Q: Acyl carrier protein from Rhabditomorpha offers a binder a helical face where greasy side chains, several of them aromatic, sit among charged and polar ones. How does a nanobody cover the grease without wasting the charges? Here are the two chains.
Target, acyl carrier protein: MVEDKLRRLTTFFTSKSFDEIDMGFSLENDINVDRGYFLEMMAGALTYHFGIETEASALEGFSTLQDIADYIASHQ
Binder, starting nanobody: DVQLVESGGGSVQAGGSLRLSCAASGRTENIIAAAWFRQAPGKEREFVVAILLSTGVTSYADSVKGRFTISVDNAKDTVYLQMNSLKPEDTAVYYCAAIVYEPERDGLRTYWGLGTQVTVSS

The predicted pose of the binder on its target:
């Protein structure tokens, strides 16, 4: 499931617990790491794991983890 | 199924350096990212650094930026943590972790090492 994968990647990159991370999880506040680095990590995962060529700049306008899931769904 | 074994921990004086190693075995080709976490006595486990293996992109906790460096052997089986300018507050058990794609269930799973002790004396 894309949602599960995104939550597990986010858990891994931020050290927040899996239970703290739902699809409404904010990418702008309280992410425990630099936002720019998080977006680069996530863009790499989208490119190499999901097969969706993604630059971190494409994610800069996103506010929540659900926005990333919607992006993946629209590019499948 | 991935197995992670840390080594290189030990005792040093403040200002010193240590290099931790994390040897990976098993289905290592499915590792997406590797990370180091640490846990000090009486504290929650905390994130130190992660690296995305496909790109080499890294993310460091603010408390270690400029002092710690993660790297990967090109053979892809070993992850390193170079720790410089060590402080007593860096004293902790350091854990290697990897997030792995498991194609049989189309899911991700995190595997952990058993940890290696780092002690920094003032």
């Amino acid at each position: 499931m894309v949602e599960d994968k995104l939550r597990r990647l986010t858990t891994f990159f931020t050290s927040k617990s899996f239970d703290e991370i739902d699809m409404g999880f904010s990418l702008e506040n309280d992410i425990n790491v630099d936002r720019g680095y998080f977006l680069e990590m996530m863009a790499g995962a989208l490119t190499y794991h999901f097969g969706i060529e993604t630059e971190a700049s494409a994610l800069e306008g996103f506010s929540t983890l659900q926005d990333i899931a919607d992006y993946i769904a629209s590019h499948q | 199924d991935v197995q992670l074994v840390e080594s290189g921990g030990g005792s040093v004086q403040a200002g010193g350096s240590l290099r931790l190693s994390c040897a990976a075995s098993g289905r290592t080709e499915n590792i997406i990212a590797a990370a180091w976490f640490r846990q000090a006595p009486g504290k929650e486990r905390e994130f130190v650094v992660a690296i995305l293996l496909s790109t080499g992109v890294t993310s460091y906790a603010d408390s270690v930026k400029g002092r710690f460096t993660i790297s990967v052997d090109n053979a892809k089986d070993t992850v390193y943590l170079q720790m410089n300018s060590l402080k007593p507050e860096d004293t902790a058990v350091y854990y290697c972790a990897a997030i792995v794609y498991e194609p049989e269930r189309d899911g991700l799973r995190t595997y952990w090492g058993l940890g290696t002790q780092v002690t920094v004396s003032s």

A: Start with the modelled contacts, counting residues straight along each chain. From the binder, A33 and A35 (CDR1) and T110 (CDR3) meet the target's F12, with A33 also on F13. L52 and V57 (CDR2) cover M41, I99 and L108 (CDR3) lie over R8 and L9, and D106 (CDR3) forms a salt bridge with K5. Everything here, structures and binding outcomes alike, is computed, not measured.

Q: The first variant combines S54F and T58I in CDR2 with A98W in CDR3. S54 touches the target's Y48, T58 grazes Y37 and M41, and A98 grazes F12. Rank it against the working design: which is predicted to bind more strongly?

A: The working design is predicted to bind more strongly, so it stays. F54 still rests on Y48, and I58 and W98 gain no firmer hold than the residues they replace. The binder's F47 picks up F12 and F13, while A33 loses F13. These contacts don't explain the drop.

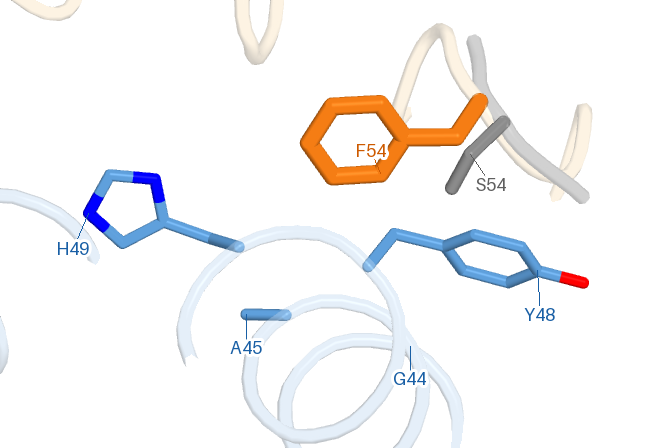
S54F beside target residues G44, A45, Y48 and H49, with the old side chain gray, the new one orange and the target's residues blue. Each close-up shows one of several predicted models, with close polar atoms joined by dashes; some don't hold up in repeat predictions, and the text doesn't count them.

Q: Next is A33G alone, in CDR1, where A33 touches F12 and F13. Is predicted binding preserved, improved or reduced?

A: Reduced, by the prediction, and A33 stays. G33 only skims F12. The backbone of the binder's L108 gains a hydrogen bond to R8, but that doesn't rescue the variant. Glycine has no side chain to offer the two phenylalanines, which probably accounts for the loss.

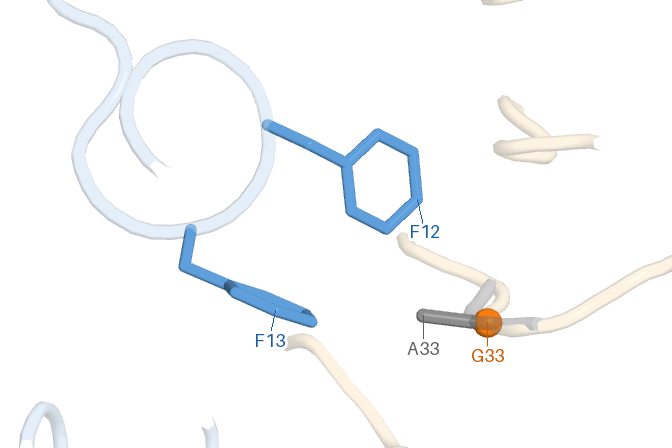
A33G beside target residues F12 and F13.

Q: Now three swaps together: V57I in CDR2, with A97I and Y101M in CDR3. V57 touches E40 and M41, A97 grazes F12, and Y101 lies against H49. What is your best estimate: does the set strengthen, weaken or preserve binding?

A: It weakens it greatly, by this estimate, and none of the three is kept. The model gives no trustworthy placement for the variant, so there are no new contacts to read, and nothing shows which swap is to blame.

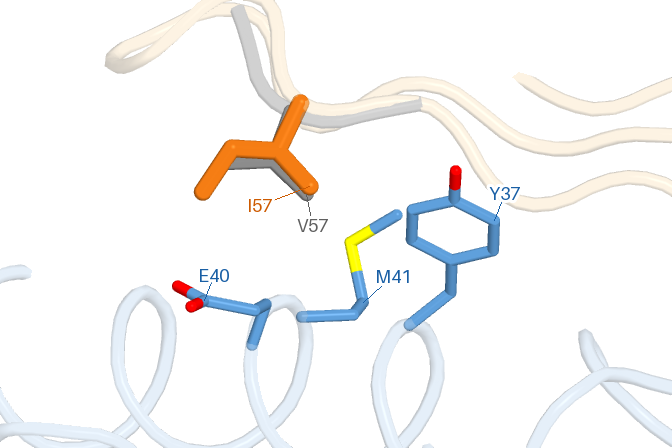
V57I beside target residues Y37, E40 and M41.

Q: L108S is a single swap in CDR3, where L108 covers K5, R8 and L9. I need a binder predicted to be at least as good as the working design. Does this clear the bar?

A: No, it is predicted to fall far short, and L108 stays. The model no longer places the complex reliably. Serine is smaller and polar, so the likely cost is the greasy cover over L9 and the carbon chains of K5 and R8.

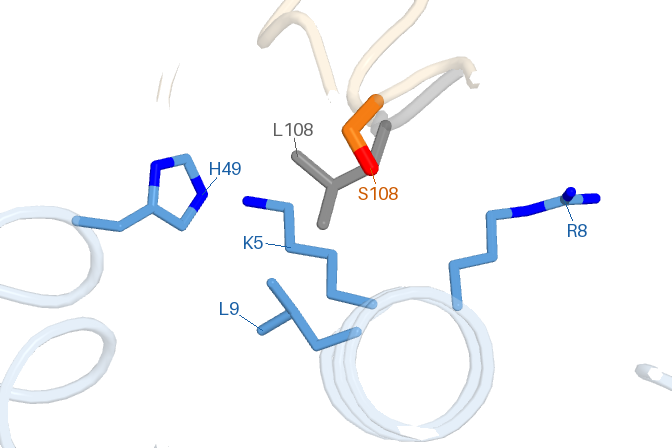
L108S, laid onto the earlier design's pose, beside target residues K5, R8, L9 and H49.

Q: Another trio: A33P in CDR1, with Y101H and T110I in CDR3. A33 touches F12 and F13, Y101 touches H49, and T110 touches F12. Which is predicted to bind more strongly, this variant or the working design?

A: The working design, by a large predicted margin, so it carries on unchanged. The binder shifts on the target. P33 now meets F12 and M41, H101 hydrogen-bonds to H49, and I110 reaches R8 as well as F12, while I32 lets go of H49. New local contacts evidently don't guarantee a better complex, and the trio can't be untangled.

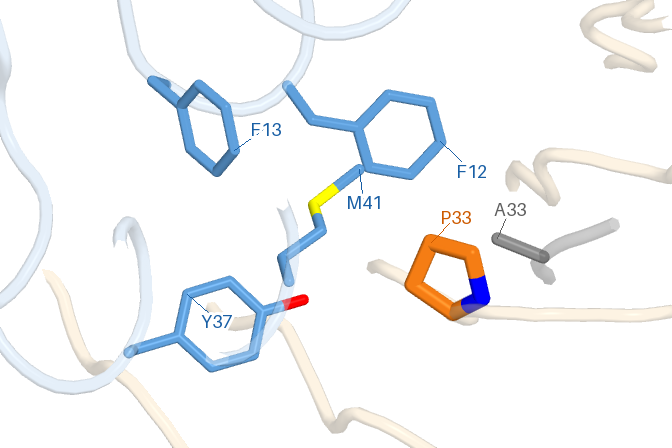
A33P beside target residues F12, F13, Y37 and M41.

Q: I32P changes the CDR1 residue next door, which rests on H49. Is predicted binding preserved, improved or reduced?

A: Strongly reduced, by the prediction, and I32 remains. No dependable pose comes back. Proline restricts the backbone, so it may disturb the shape of CDR1, though the contacts can't confirm that.

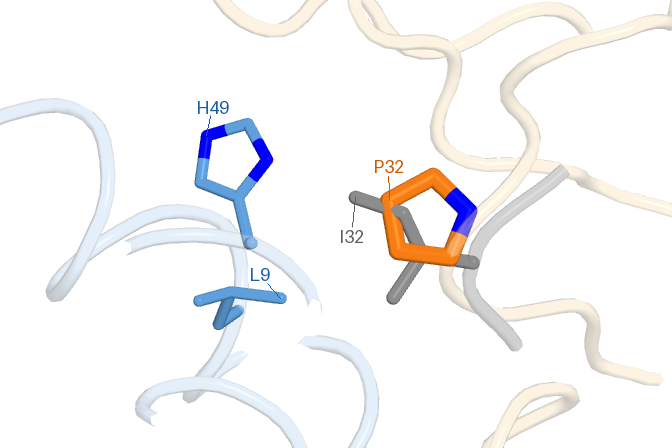
I32P beside target residues L9 and H49.

Q: G107I adds a bulky greasy side chain in CDR3, where G107 just brushes K5. Your best estimate: stronger, weaker or preserved?

A: Stronger, by this estimate, and G107I joins the working design. I107 itself still only brushes K5. The changes lie elsewhere: F37 and F47, both framework, now reach F12, and F47 also reaches F13, while I32 loses H49 and A33 loses F13. The gain may come from more aromatic contact with those phenylalanines, an indirect effect.

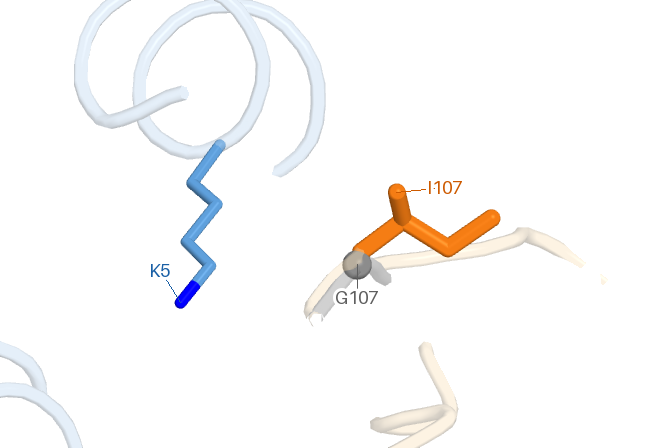
G107I beside target residue K5.

Q: With I107 in place, three CDR2 swaps come together: L53W, T55G and V57T. L53 has no steady contact with the target, T55 touches Y48, and V57 now touches E40 alone. Does the variant clear the bar of matching the working design?

A: Yes, and it is predicted to surpass it, so all three swaps are carried forward. T57 meets both E40 and M41, G55 keeps only a light touch on Y48, and W53 still lacks a steady contact. I32 regains H49 and S59 reaches Y37, though F47 gives up F12. Threonine, part polar and part greasy, plausibly suits the E40 and M41 pair, but the three swaps are never separated.

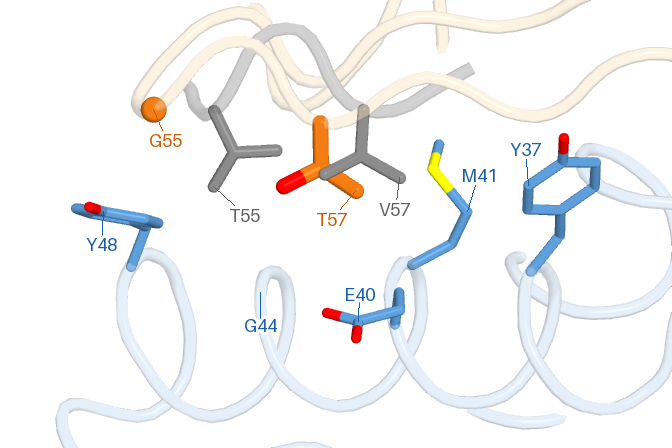
V57T and T55G beside target residues Y37, E40, M41, G44 and Y48.

Q: Now A33G in CDR1, L52D in CDR2 and Y101W in CDR3. A33 touches F12, L52 touches M41 and G44, and Y101 touches H49. Which ranks higher for predicted binding?

A: The working design, by a wide predicted margin, and it stays as it is. The variant has no reliable pose. Placing a charged aspartate where leucine meets M41 is a likely cost, though the other swaps may share the blame.

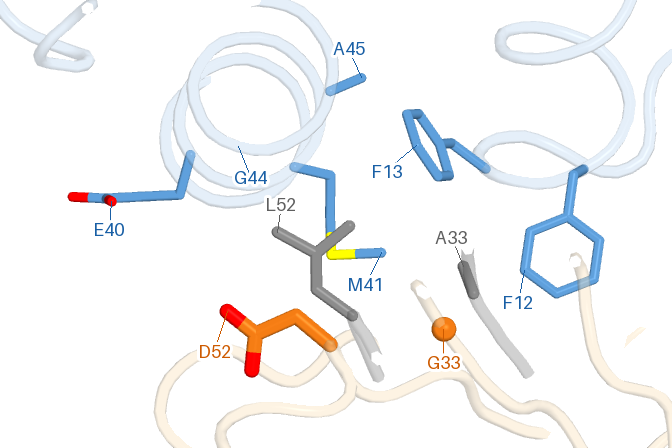
L52D and A33G beside target residues F12, F13, E40, M41, G44 and A45.

Q: G55S and T58I in CDR2 come with R105L in CDR3. G55 and T58 make only light contact, with Y48 and with Y37 and M41 respectively, and R105 has no steady contact. Is predicted binding preserved, improved or reduced?

A: Reduced, by the prediction, so none is adopted. S55 sits more firmly on Y48, but I58 loses its touch and L105 finds nothing. L108 gains a backbone hydrogen bond to R8 and leaves H49. The contacts point to no single cause.

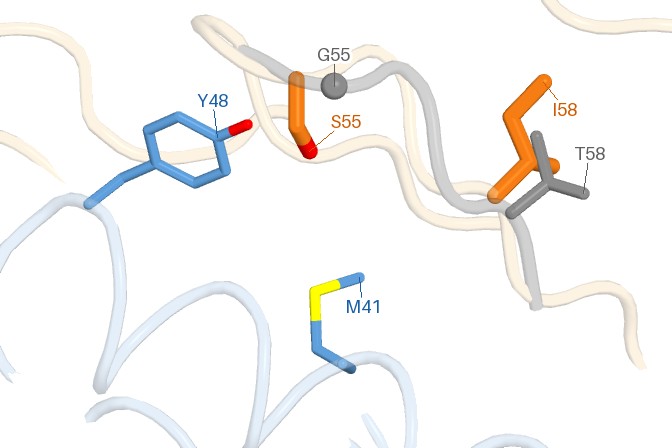
T58I and G55S beside target residues M41 and Y48.

Q: S54R and S59F in CDR2 join Y101R in CDR3. S54 touches Y48, S59 touches Y37 and M41, and Y101 touches H49. Stronger, weaker or preserved, by your estimate?

A: Much weaker, by this estimate, and the working design is kept. Yet R54 and R101 hold their old partners, and F59 adds F13 to Y37 and M41. The contacts leave the large drop unexplained.

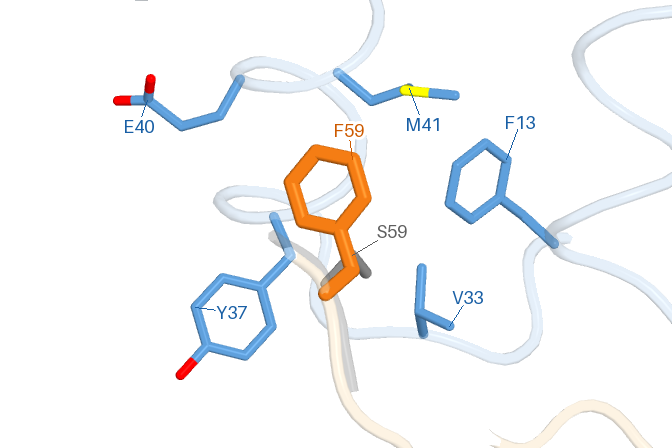
S59F beside target residues F13, V33, Y37, E40 and M41.

Q: T57V and T58L in CDR2 pair with D106G in CDR3. T57 touches E40 and M41, T58 grazes Y37 and M41, and D106 holds the salt bridge with K5. Does this variant match the working design?

A: No, it is predicted to fall far short, and all three original residues stay. The model offers no credible pose. Glycine can't replace aspartate's negative charge opposite K5, which probably hurts, but the CDR2 swaps may contribute too.

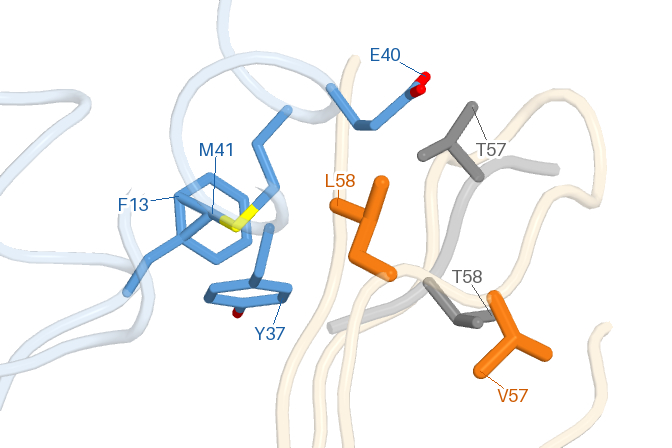
T58L and T57V beside target residues F13, Y37, E40 and M41.

Q: S59L is tested alone in CDR2, where S59 touches Y37 and M41. Which is predicted to bind more strongly?

A: Neither; they look about equal, and S59 is retained. L59 spreads over F13, V33, Y37, F38 and M41, while K65 loses Y37. The larger greasy contact brings no clear predicted gain, and the contacts don't say why.

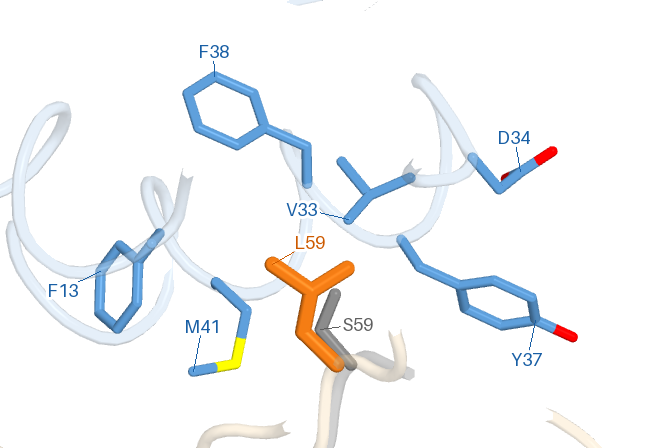
S59L beside target residues F13, V33, D34, Y37, F38 and M41.

Q: Back to CDR1 with A33I alone. A33 currently touches only F12. Is predicted binding preserved, improved or reduced?

A: Improved, by the prediction, and I33 enters the working design. It reaches L9, F12, F13 and M41, and A50 also gains F13, while the backbone hydrogen bond from F47 to S15 is lost. A larger greasy side chain probably fills this greasy spot better than alanine.

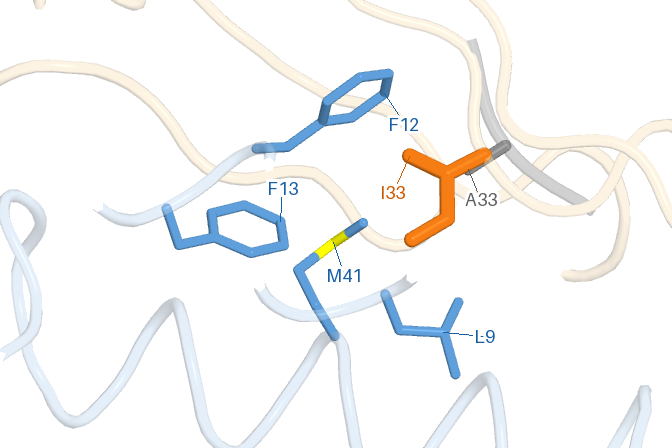
A33I beside target residues L9, F12, F13 and M41.

Q: Y101A strips the CDR3 tyrosine that lies against H49. Your best estimate: stronger, weaker or preserved?

A: About preserved, by this estimate, and Y101 is kept. A101 only grazes H49, so the aromatic ring there probably contributes little to predicted binding.

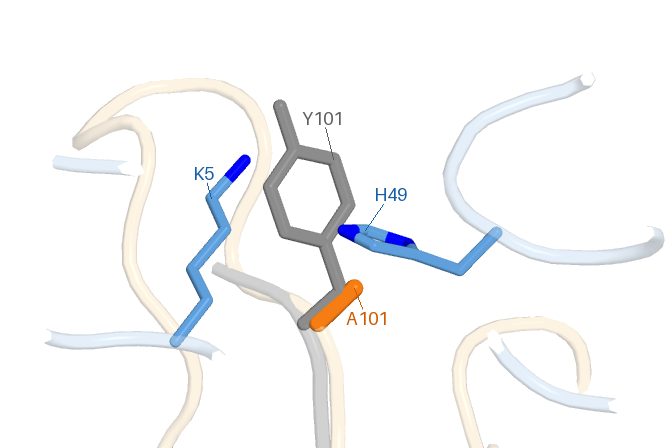
Y101A beside target residues K5 and H49.

Q: Last, three CDR2 swaps: A50V, G55K and S59A. A50 touches F13, G55 grazes Y48, and S59 touches Y37 and M41. Does the variant clear the bar?

A: No, it is predicted to fall short, so the working design stands. V50 adds M41 and K55 settles on Y48, but A59 keeps only Y37. I33 loses L9 and M41, and F47 loses F13. That thinner greasy contact around I33 may explain the drop, though no one swap can be blamed.

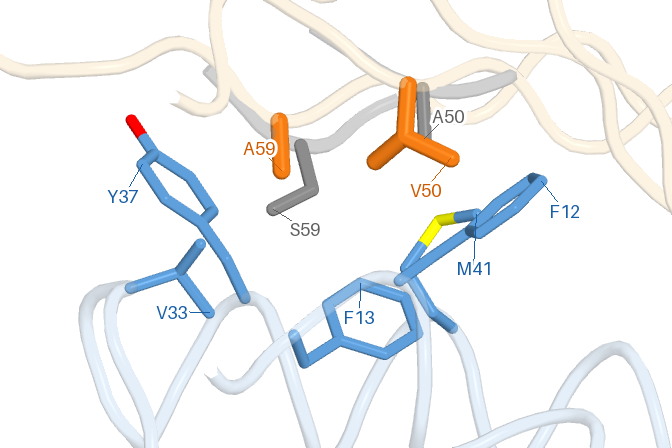
S59A and A50V beside target residues F12, F13, V33, Y37 and M41.

Q: Where does that leave the design?

A: The best design carries A33I, L53W, T55G, V57T and G107I, and is predicted to bind far more strongly than the start.
Final nanobody: DVQLVESGGGSVQAGGSLRLSCAASGRTENIIIAAWFRQAPGKEREFVVAILWSGGTTSYADSVKGRFTISVDNAKDTVYLQMNSLKPEDTAVYYCAAIVYEPERDILRTYWGLGTQVTVSS

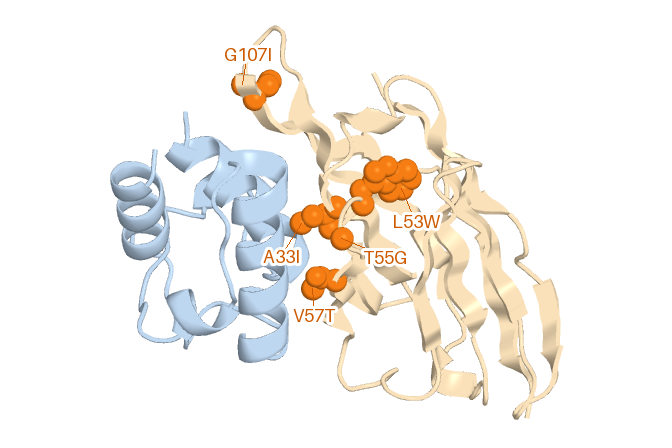
The whole final complex, with the target pale blue, the binder pale orange and the side chains that differ from the start shown as orange spheres.

Q: So what does this target want from a binder?

A: The predictions favor a greasy core with a few well-placed polar partners. Position 33 should be bulky and greasy against L9, F12, F13 and M41: isoleucine beats alanine, and glycine alone is worse. Position 108 needs a greasy side chain such as leucine over K5, R8 and L9, since serine alone fails badly. Position 32 should keep isoleucine and avoid proline. Isoleucine at 107 helps, despite little contact of its own.

Other lessons are looser. Threonine at 57, beside E40 and M41, arrives in a winning set, while isoleucine and valine there appear only in losing ones. Keeping leucine at 52 and aspartate at 106, opposite K5, looks prudent, but their replacements were never tested alone. Position 59 tolerates serine or leucine about equally. At 101, tyrosine seems dispensable, since alanine does as well; histidine, methionine, tryptophan and arginine appear only in losing sets. Above all, avoid counting contacts as proof: several variants gain them and are still predicted to bind less well.